Biochemist: The target is transcription elongation factor GreAB from Bdellovibrionales, possibly just one domain.

Target sequence: MIAFMKKEDLLKKLIQKVTENLESLTQSALDAKAAATDEEAKPENKYDTRALESSYLAEAQSVRVGELKRALHGLQNFQMKNFESIQKIEVGALIEVDVEDLGTRRWFFLPFAGGEKVENVFVVTPEAPLGKKLLGLSVGDVFDHNLQGQMRECEITKVL

Starting minibinder: SKLFEQLVEFLAQELQRLENMDPELEEIIKEMEKKFEEYKKAGEKGDPKALKELFKLLDEVKELLAESQ

Backbone model:
């Protein structure tokens, strides 16, 4: 099967993007730590706002770094599965959907890296509301989902 | 301050990622964006109330997207 981009190439691009995001976030965390240290050294920066910003940023960055590390590990060890016929959607599927009034959407169904986008393909996880609806559907099945502020009819057109 | 700028950049990236995870969350993401704009308008003076509410909304969205447990 040949698609515009093979699933293997999508996976490779995802791995590269997650790696870049992890490196960028790690550098941002170092920059924020340096900025927080400079602010603490200045007498005029003893206000609750600076302490709150530092605390929230440090906590959120730490959580996100952990998420990216787990996603990278999952992607690097992911066993690719190809769908060649009318099959039910499972983890690993690359899904094409016709969305009412919005045209075609392409979703890569993966247990990690949700919200990542590569070449106009969005990663959808089984835990997200959209992912829960997709699981178990087949080509020709129809479901409703809220997109761009409106409940829209969506039809599965390809499972790869 | 650099800390403020780093926080703004982080939140902007997170809001976009969460919106990408499921388009159904658009309305709550719009609410978060409204709070994010309030926080940005305060600039260097800060807005602890807006910031706390924004992170509360962030936690709520992440819970809706993850059924870990």
């Amino acid at each position: 099967m040949i698609a515009f981009m093979k699933k293997e190439d999508l996976l490779k691009k995802l791995i590269q993007k997650v790696t870049e995001n992890l490196e960028s976030l790690t550098q941002s965390a170092l920059d924020a730590k340096a900025a927080a240290t400079d602010e603490e050294a200045k007498p005029e920066n003893k206000y609750d706002t600076r302490a709150l910003e530092s605390s929230y940023l440090a906590e959120a960055q730490s959580v996100r770094v952990g998420e990216l590390k787990r996603a990278l590990h999952g992607l690097q060890n992911f066993q690719m599965k190809n769908f060649e016929s009318i099959q039910k959607i499972e983890v690993g599927a690359l899904i094409e959907v016709d969305v009412e009034d919005l045209g075609t959407r392409r979703w890569f169904f993966l247990p990690f890296a949700g919200g990542e986008k590569v070449e106009n393909v969005f990663v959808v996880t089984p835990e997200a509301p959209l992912g829960k609806k997709l699981l178990g559907l087949s080509v020709g099945d129809v479901f409703d989902h809220n997109l761009q502020g409106q409940m829209r009819e969506c039809e599965i057109t390809k499972v790869l | 301050s650099k800390l403020f700028e780093q926080l703004v950049e982080f939140l902007a990236q997170e809001l976009q990622r969460l919106e990408n995870m499921d388009p159904e969350l658009e309305e709550i993401i719009k609410e978060m964006e409204k709070k994010f704009e309030e926080y940005k308008k305060a600039g260097e003076k800060g807005d602890p109330k807006a910031l706390k509410e924004l992170f509360k909304l962030l936690d709520e969205v992440k819970e809706l997207l993850a059924e870990s447990q």

Structural biologist: Every structure and binding effect here is inferred by computation, not observed.

Biochemist: Take F10W, Y39K and L51R in the binder. What do the old residues touch?

Structural biologist: Phe10 sits against the target's Leu25, Leu57, Ala60, Gln61 and Arg64. Tyr39 hydrogen-bonds to target Glu53, and Leu51 meets Leu52, Glu53 and Tyr56. The mutant underperforms in silico. Arg51 pairs with Glu53, but Lys39 finds no partner, the binder shifts, and its salt bridges to Arg64 and Glu67 break, which may explain the loss.

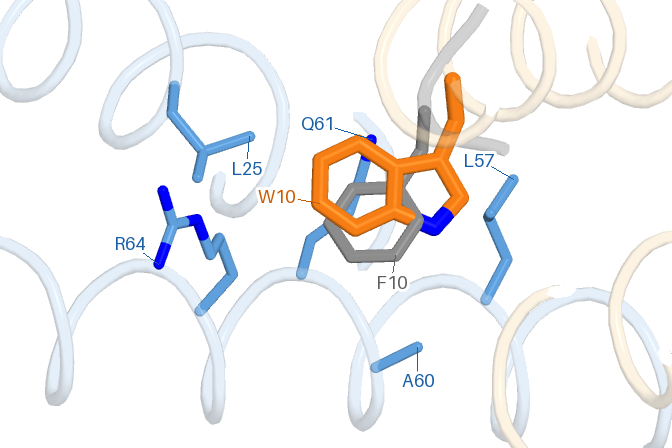
F10W beside target Leu25, Leu57 and Arg64, with the old side chain gray, the new orange and target residues blue. These views use one predicted model apiece and draw its polar contacts as dashes; the discussion ignores those that don't recur across predictions.

Biochemist: What about F10M, R17K and K45V?

Structural biologist: Phe10 covers that same patch, Arg17 bridges to target Glu67 and rests on Arg64 and Gly115, and Lys45 grazes Thr49. This is expected to be a much weaker binder. No reliable placement emerges, so contacts cannot explain why.

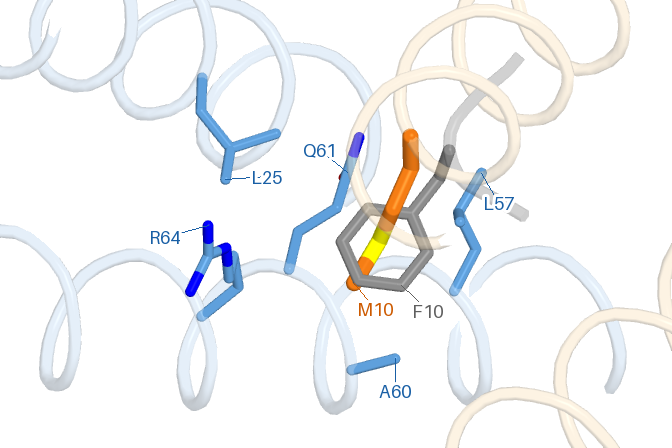
F10M with target Leu25, Leu57 and Arg64.

Biochemist: And K2R, P23E and L65F?

Structural biologist: Loop residue Pro23 lies against target Leu147; the others only skim the surface. The mutant comes out behind in the prediction. Glu23 keeps Leu147 and adds a salt bridge to Arg105, while Arg2 and Phe65 touch nothing steadily, leaving the cause unclear.

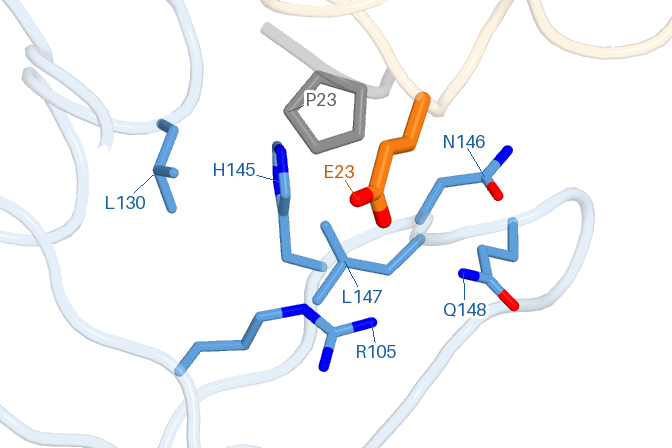
P23E near target Arg105 and Leu147.

Biochemist: How do S1K, D22L and E67K fare?

Structural biologist: Asp22 hydrogen-bonds to target His145 and the Leu130 backbone; binder Ser1 and Glu67 contribute little contact. The changes are predicted to weaken binding greatly. Leu22 touches only Pro129, and binder Asn20 and Glu26 also lose hydrogen bonds, suggesting a loosened loop.

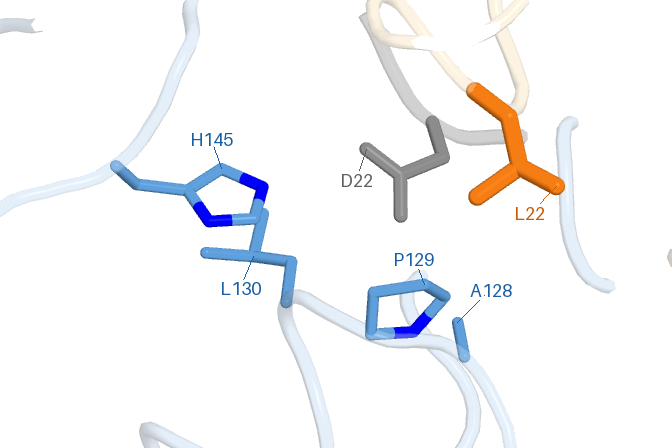
D22L near target Pro129, Leu130 and His145.

Biochemist: Suppose we take R17Q, D47K and K62N.

Structural biologist: Arg17 and Lys62 both pair with target Glu67, while Asp47 has no partner. This mutant falls far behind in the prediction, without a trustworthy pose. Removing both positive charges from that acid might contribute.

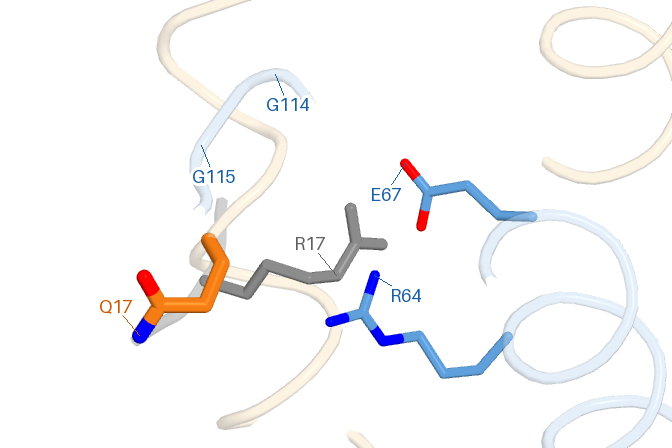
R17Q with target Arg64, Glu67 and Gly115.

Biochemist: What of M21T, D47H and K52Y?

Structural biologist: Met21 covers target Gly114 and Gly115, Lys52 lies along Leu52 and Tyr56, and Asp47 is free. The mutant underperforms badly in silico. The binder moves, Thr21 and His47 barely reach the target, and Tyr52 loses contact. Threonine may be too short to cover the glycines.

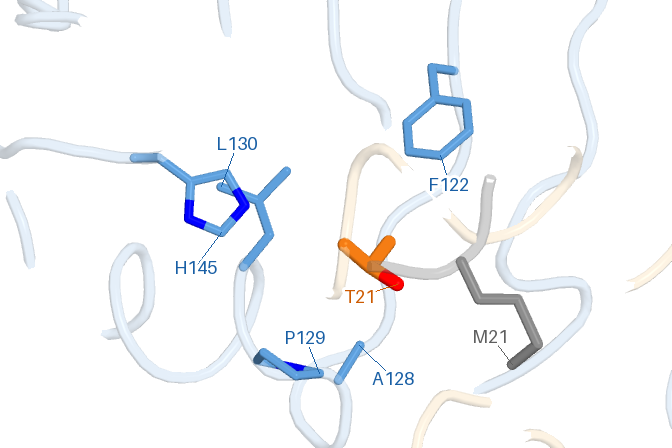
M21T near target Ala128 and Pro129, with the old binder overlaid on the new pose.

Biochemist: And Q6N, E38K and F55L?

Structural biologist: Gln6 touches target Ala32, Phe55 meets Tyr56 and Ala60, and Glu38 has no partner. This one outperforms the starting design in silico and becomes the template. In a shifted pose, Asn6 hydrogen-bonds to target Gln61 and the Ser28 backbone, Leu55 meets Glu53 and Tyr56, and Lys38 stays free. The shorter amide plausibly fits between the target's helices, though its effect is not isolated.

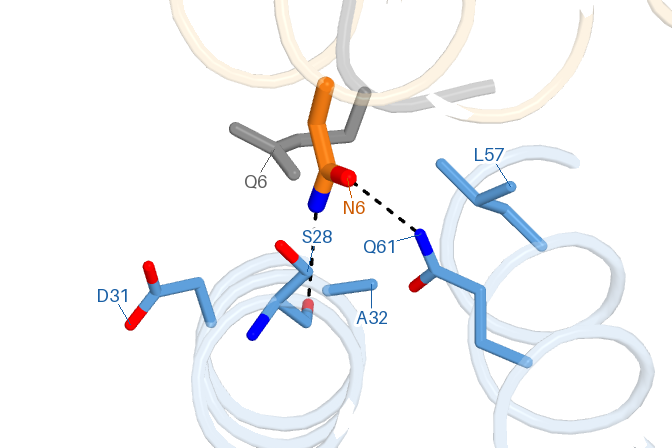
Q6N among target Ser28, Ala32 and Gln61.

Biochemist: From there, what about N6D, D59F and S68D?

Structural biologist: Asn6 makes those two bonds, Asp59 hydrogen-bonds to target Tyr56, and Ser68 skims Ala128 and Pro129. The changes are predicted to weaken binding. Asp6 loses both bonds and sits near the target's like-charged Asp31, while Phe59 merely leans on Tyr56. Lost polar pairing is a likely cause.

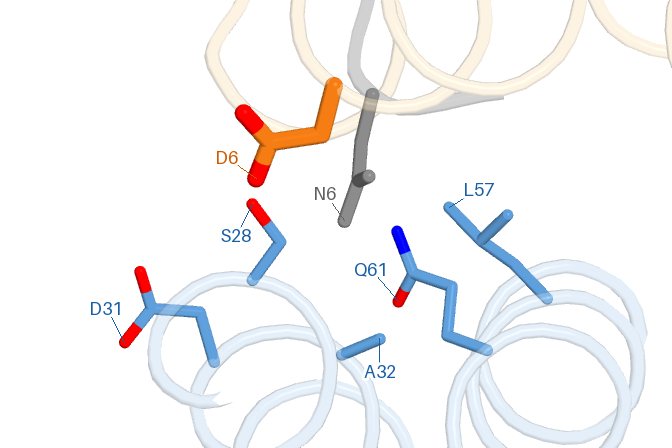
N6D near target Ser28, Asp31 and Gln61.

Biochemist: How about P23V, E26P and L55F?

Structural biologist: Pro23 touches target Leu147, Glu26 touches Gln148, and Leu55 meets Glu53 and Tyr56. The prediction comes out about level, so the template stays. Val23 leaves Leu147, Pro26 meets Gly149, and Phe55 adds Leu57. Gains and losses may cancel.

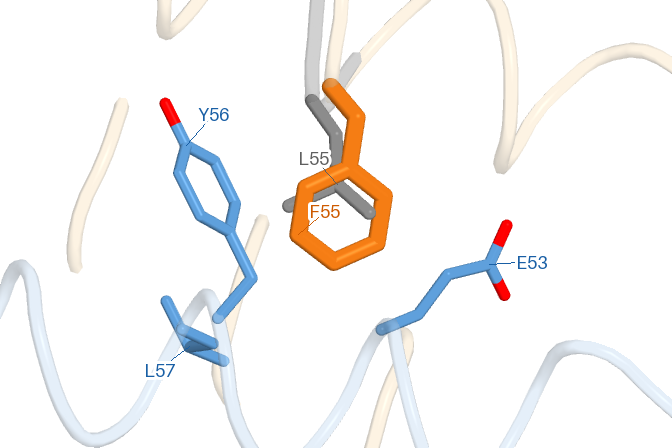
L55F against target Glu53, Tyr56 and Leu57.

Biochemist: And E9F, R17K and N20D?

Structural biologist: Glu9 grazes target Ser24, Arg17 pairs with Glu67, and Asn20 touches Phe122 and hydrogen-bonds to the Gly115 backbone. A much weaker binder is expected. Phe9 has no partner, Lys17 trades Glu67 for the Gly114 backbone, and Asp20 nearly lets go. Aspartate lacks asparagine's hydrogen-bond donor, which may matter here.

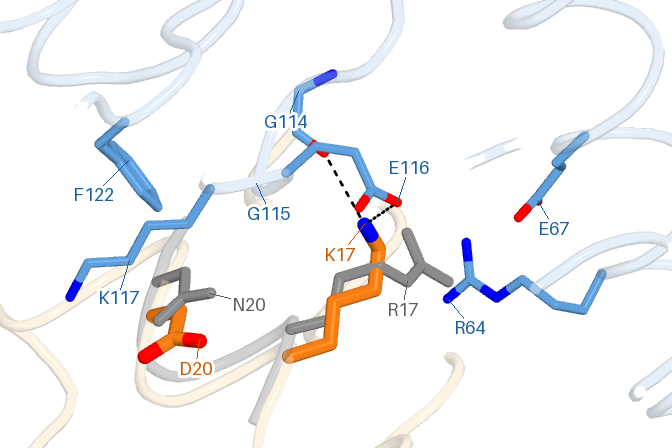
R17K and N20D near target Glu67, Gly115 and Phe122.

Biochemist: What happens with P23G, L51I and L55F?

Structural biologist: Pro23 rests on target Leu147, Leu51 on Glu53, and Leu55 on Glu53 and Tyr56. Predicted binding hardly moves, and the template stands. Gly23 and Ile51 barely make contact, while Phe55 again reaches Leu57. These positions seem forgiving.

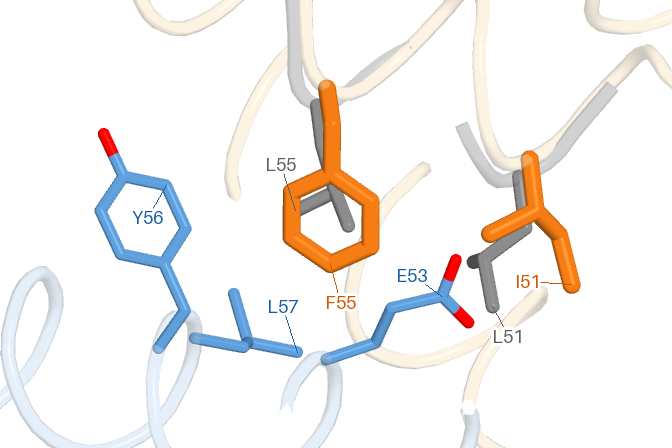
L55F and L51I beside target Glu53, Tyr56 and Leu57.

Biochemist: Consider N6L, E14D and P23F.

Structural biologist: Asn6 bonds to target Ser28 and Gln61, Glu14 pairs with Arg64, and Pro23 touches Leu147. The mutant lands far behind in the prediction. Leu6 makes contact but cannot hydrogen-bond through its side chain, Asp14 appears too short for Arg64, and Phe23 only brushes the target. Either polar loss could be responsible.

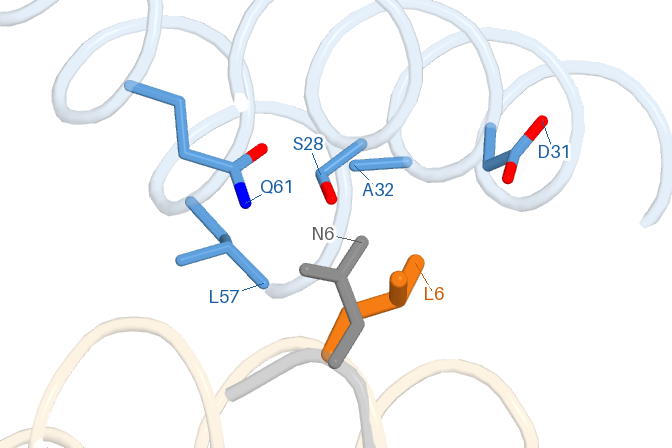
N6L near target Ser28, Asp31 and Ala32.

Biochemist: And E24S, E26Y and K62R?

Structural biologist: Glu24 touches target Asn146, Glu26 touches Gln148, and Lys62 now hydrogen-bonds to Tyr56. Together the changes are predicted to strengthen binding, giving a new template. Ser24 bonds to Asn146 backbone to backbone, Tyr26 spans Gln148 and Gly149, and Arg62 keeps Tyr56 while adding Ala60. The gain may be shared among them.

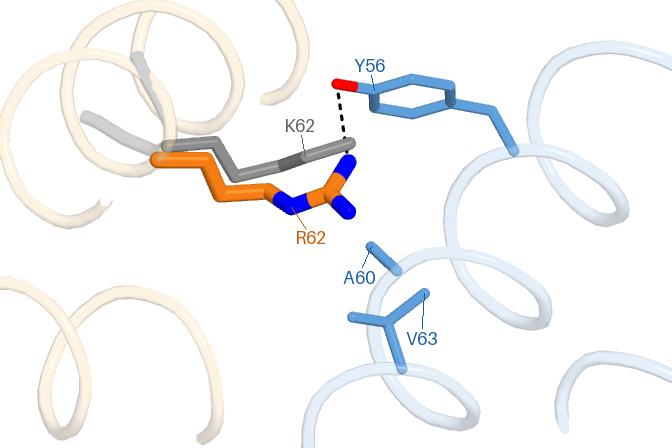
K62R beside target Tyr56, Ala60 and Val63.

Biochemist: What do F10L, N20S and L55F do?

Structural biologist: Phe10 fills its patch around target Leu57, Asn20 bonds to Gly115, and Leu55 meets Glu53 and Tyr56. The mutant underperforms heavily in silico. Leu10 misses Leu57, Ser20 loses the bond, and binder Asn6 releases Gln61. Phe55, which reaches Leu57, has been tolerated before, so the smaller residues at 10 and 20 are likelier causes.

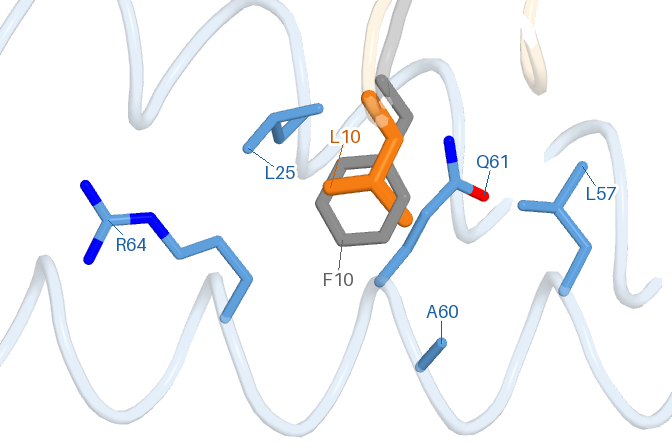
F10L among target Leu25, Leu57 and Arg64.

Biochemist: How about L7Y, R17I and Y26S?

Structural biologist: Leu7 touches target Leu57, Arg17 pairs with Glu67 beside Arg64, and Tyr26 covers Gln148 and Gly149. Expected binding is about unchanged, so the template remains. Tyr7 and Ser26 hydrogen-bond to the backbones of Glu53 and Gly149, respectively, while Ile17 touches only Gly115. Losing the salt bridge may be offset by removing repulsion from Arg64.

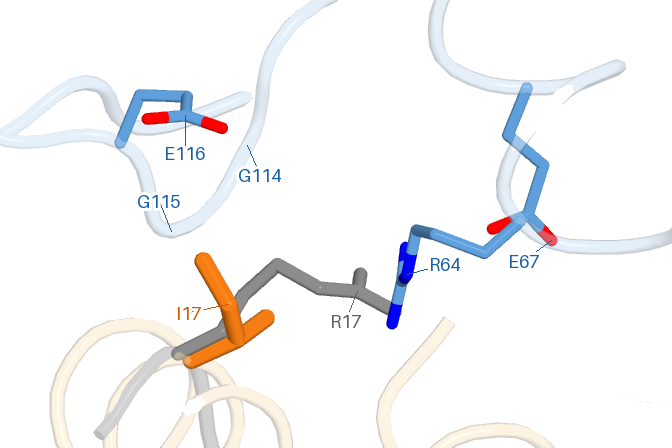
R17I near target Arg64, Glu67 and Gly115.

Biochemist: And N6Q, S24E and Y26D?

Structural biologist: Asn6 bonds to target Ser28 and Gln61, Ser24 to Asn146, and Tyr26 covers Gln148 and Gly149. These changes are predicted to weaken binding sharply. Gln6 barely makes contact, Glu24 swaps the backbone bond for a salt bridge to Lys133, and Asp26 keeps only Gln148. The lost hydrogen bonds probably outweigh the new bridge.

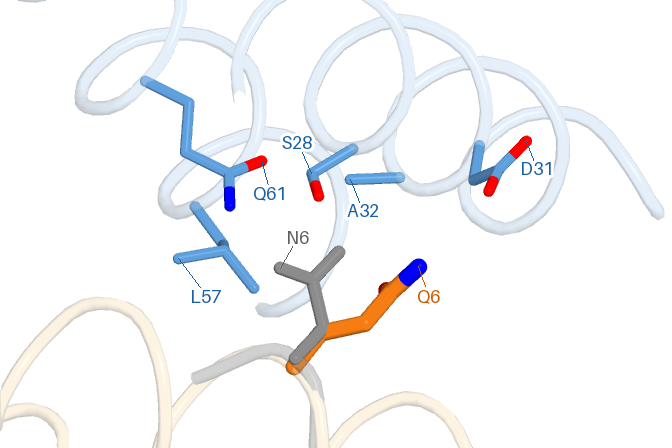
N6Q near target Ser28, Leu57 and Gln61.

Biochemist: What about F10W, R17L and Y26F?

Structural biologist: Phe10 occupies its patch, Arg17 pairs with target Glu67, and Tyr26 covers Gln148 and Gly149. The mutant ties with the template in silico and is not kept. Trp10 and Phe26 preserve their predecessors' contacts, Leu17 rests on Gly115, and binder Arg62 leaves Tyr56 to take over Glu67. Tryptophan can apparently fit, so it may not explain the first mutant's setback.

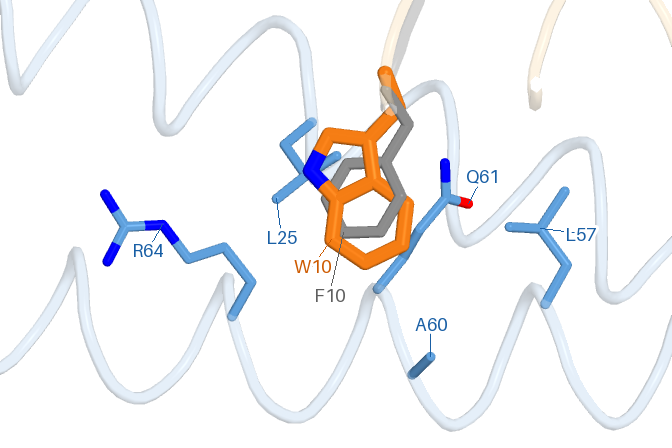
F10W among target Leu25, Leu57, Ala60, Gln61 and Arg64.

Biochemist: And N6Q, L7A and F10E?

Structural biologist: All three old residues touch target Leu57, with Asn6 also bonding to Ser28 and Gln61. The mutant is expected to be a far weaker binder. Gln6 keeps only the Ser28 bond, while Ala7 and Glu10 scarcely touch the target. A small side chain and a charged one probably cover this largely nonpolar patch poorly.

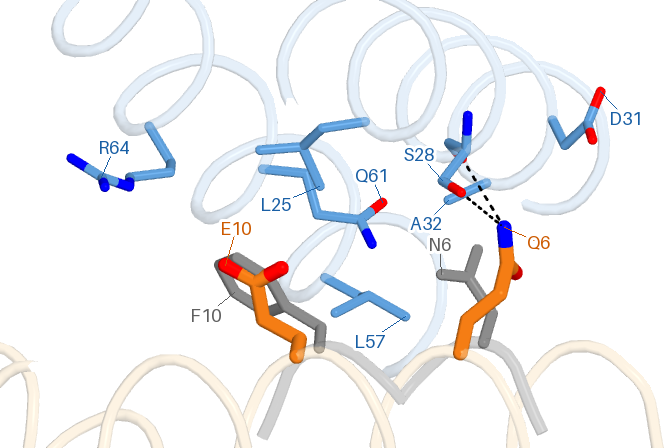
N6Q and F10E near target Ser28, Leu57 and Gln61.

Biochemist: Which design is best overall?

Structural biologist: The template carrying Q6N, E38K, F55L, E24S, E26Y and K62R. It comes out far ahead of the start in the prediction, with a confidently modelled interface.

Final sequence: SKLFENLVEFLAQELQRLENMDPSLYEIIKEMEKKFEKYKKAGEKGDPKALKELLKLLDEVRELLAESQ

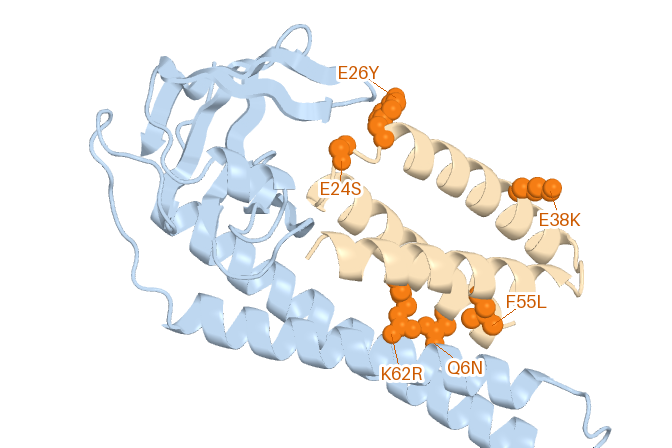
The final complex, target pale blue and binder pale orange, with changed side chains as orange spheres.

Biochemist: So what does this target want?

Structural biologist: Since changes came in threes, individual preferences are inferences. Along the binder's first helix, the predictions favor asparagine at 6 for target Ser28 and Gln61, a sizeable hydrophobic residue at 7 and an aromatic ring at 10 over Leu57, and glutamate at 14 for Arg64. Asn20 and Met21 suit the target's exposed glycines.

Further along, they favor Ser24 against target Asn146, Tyr26 or another ring over Gln148 and Gly149, and Asp59 and Arg62 bonding to Tyr56. Position 55 accepts leucine or phenylalanine, and 17 accepts arginine, isoleucine or leucine.

They argue against lysine or glutamine at 17, replacing Asn6, shortening 14, losing the hydrogen-bond reach of Asn20, and putting a smaller or charged residue at 10.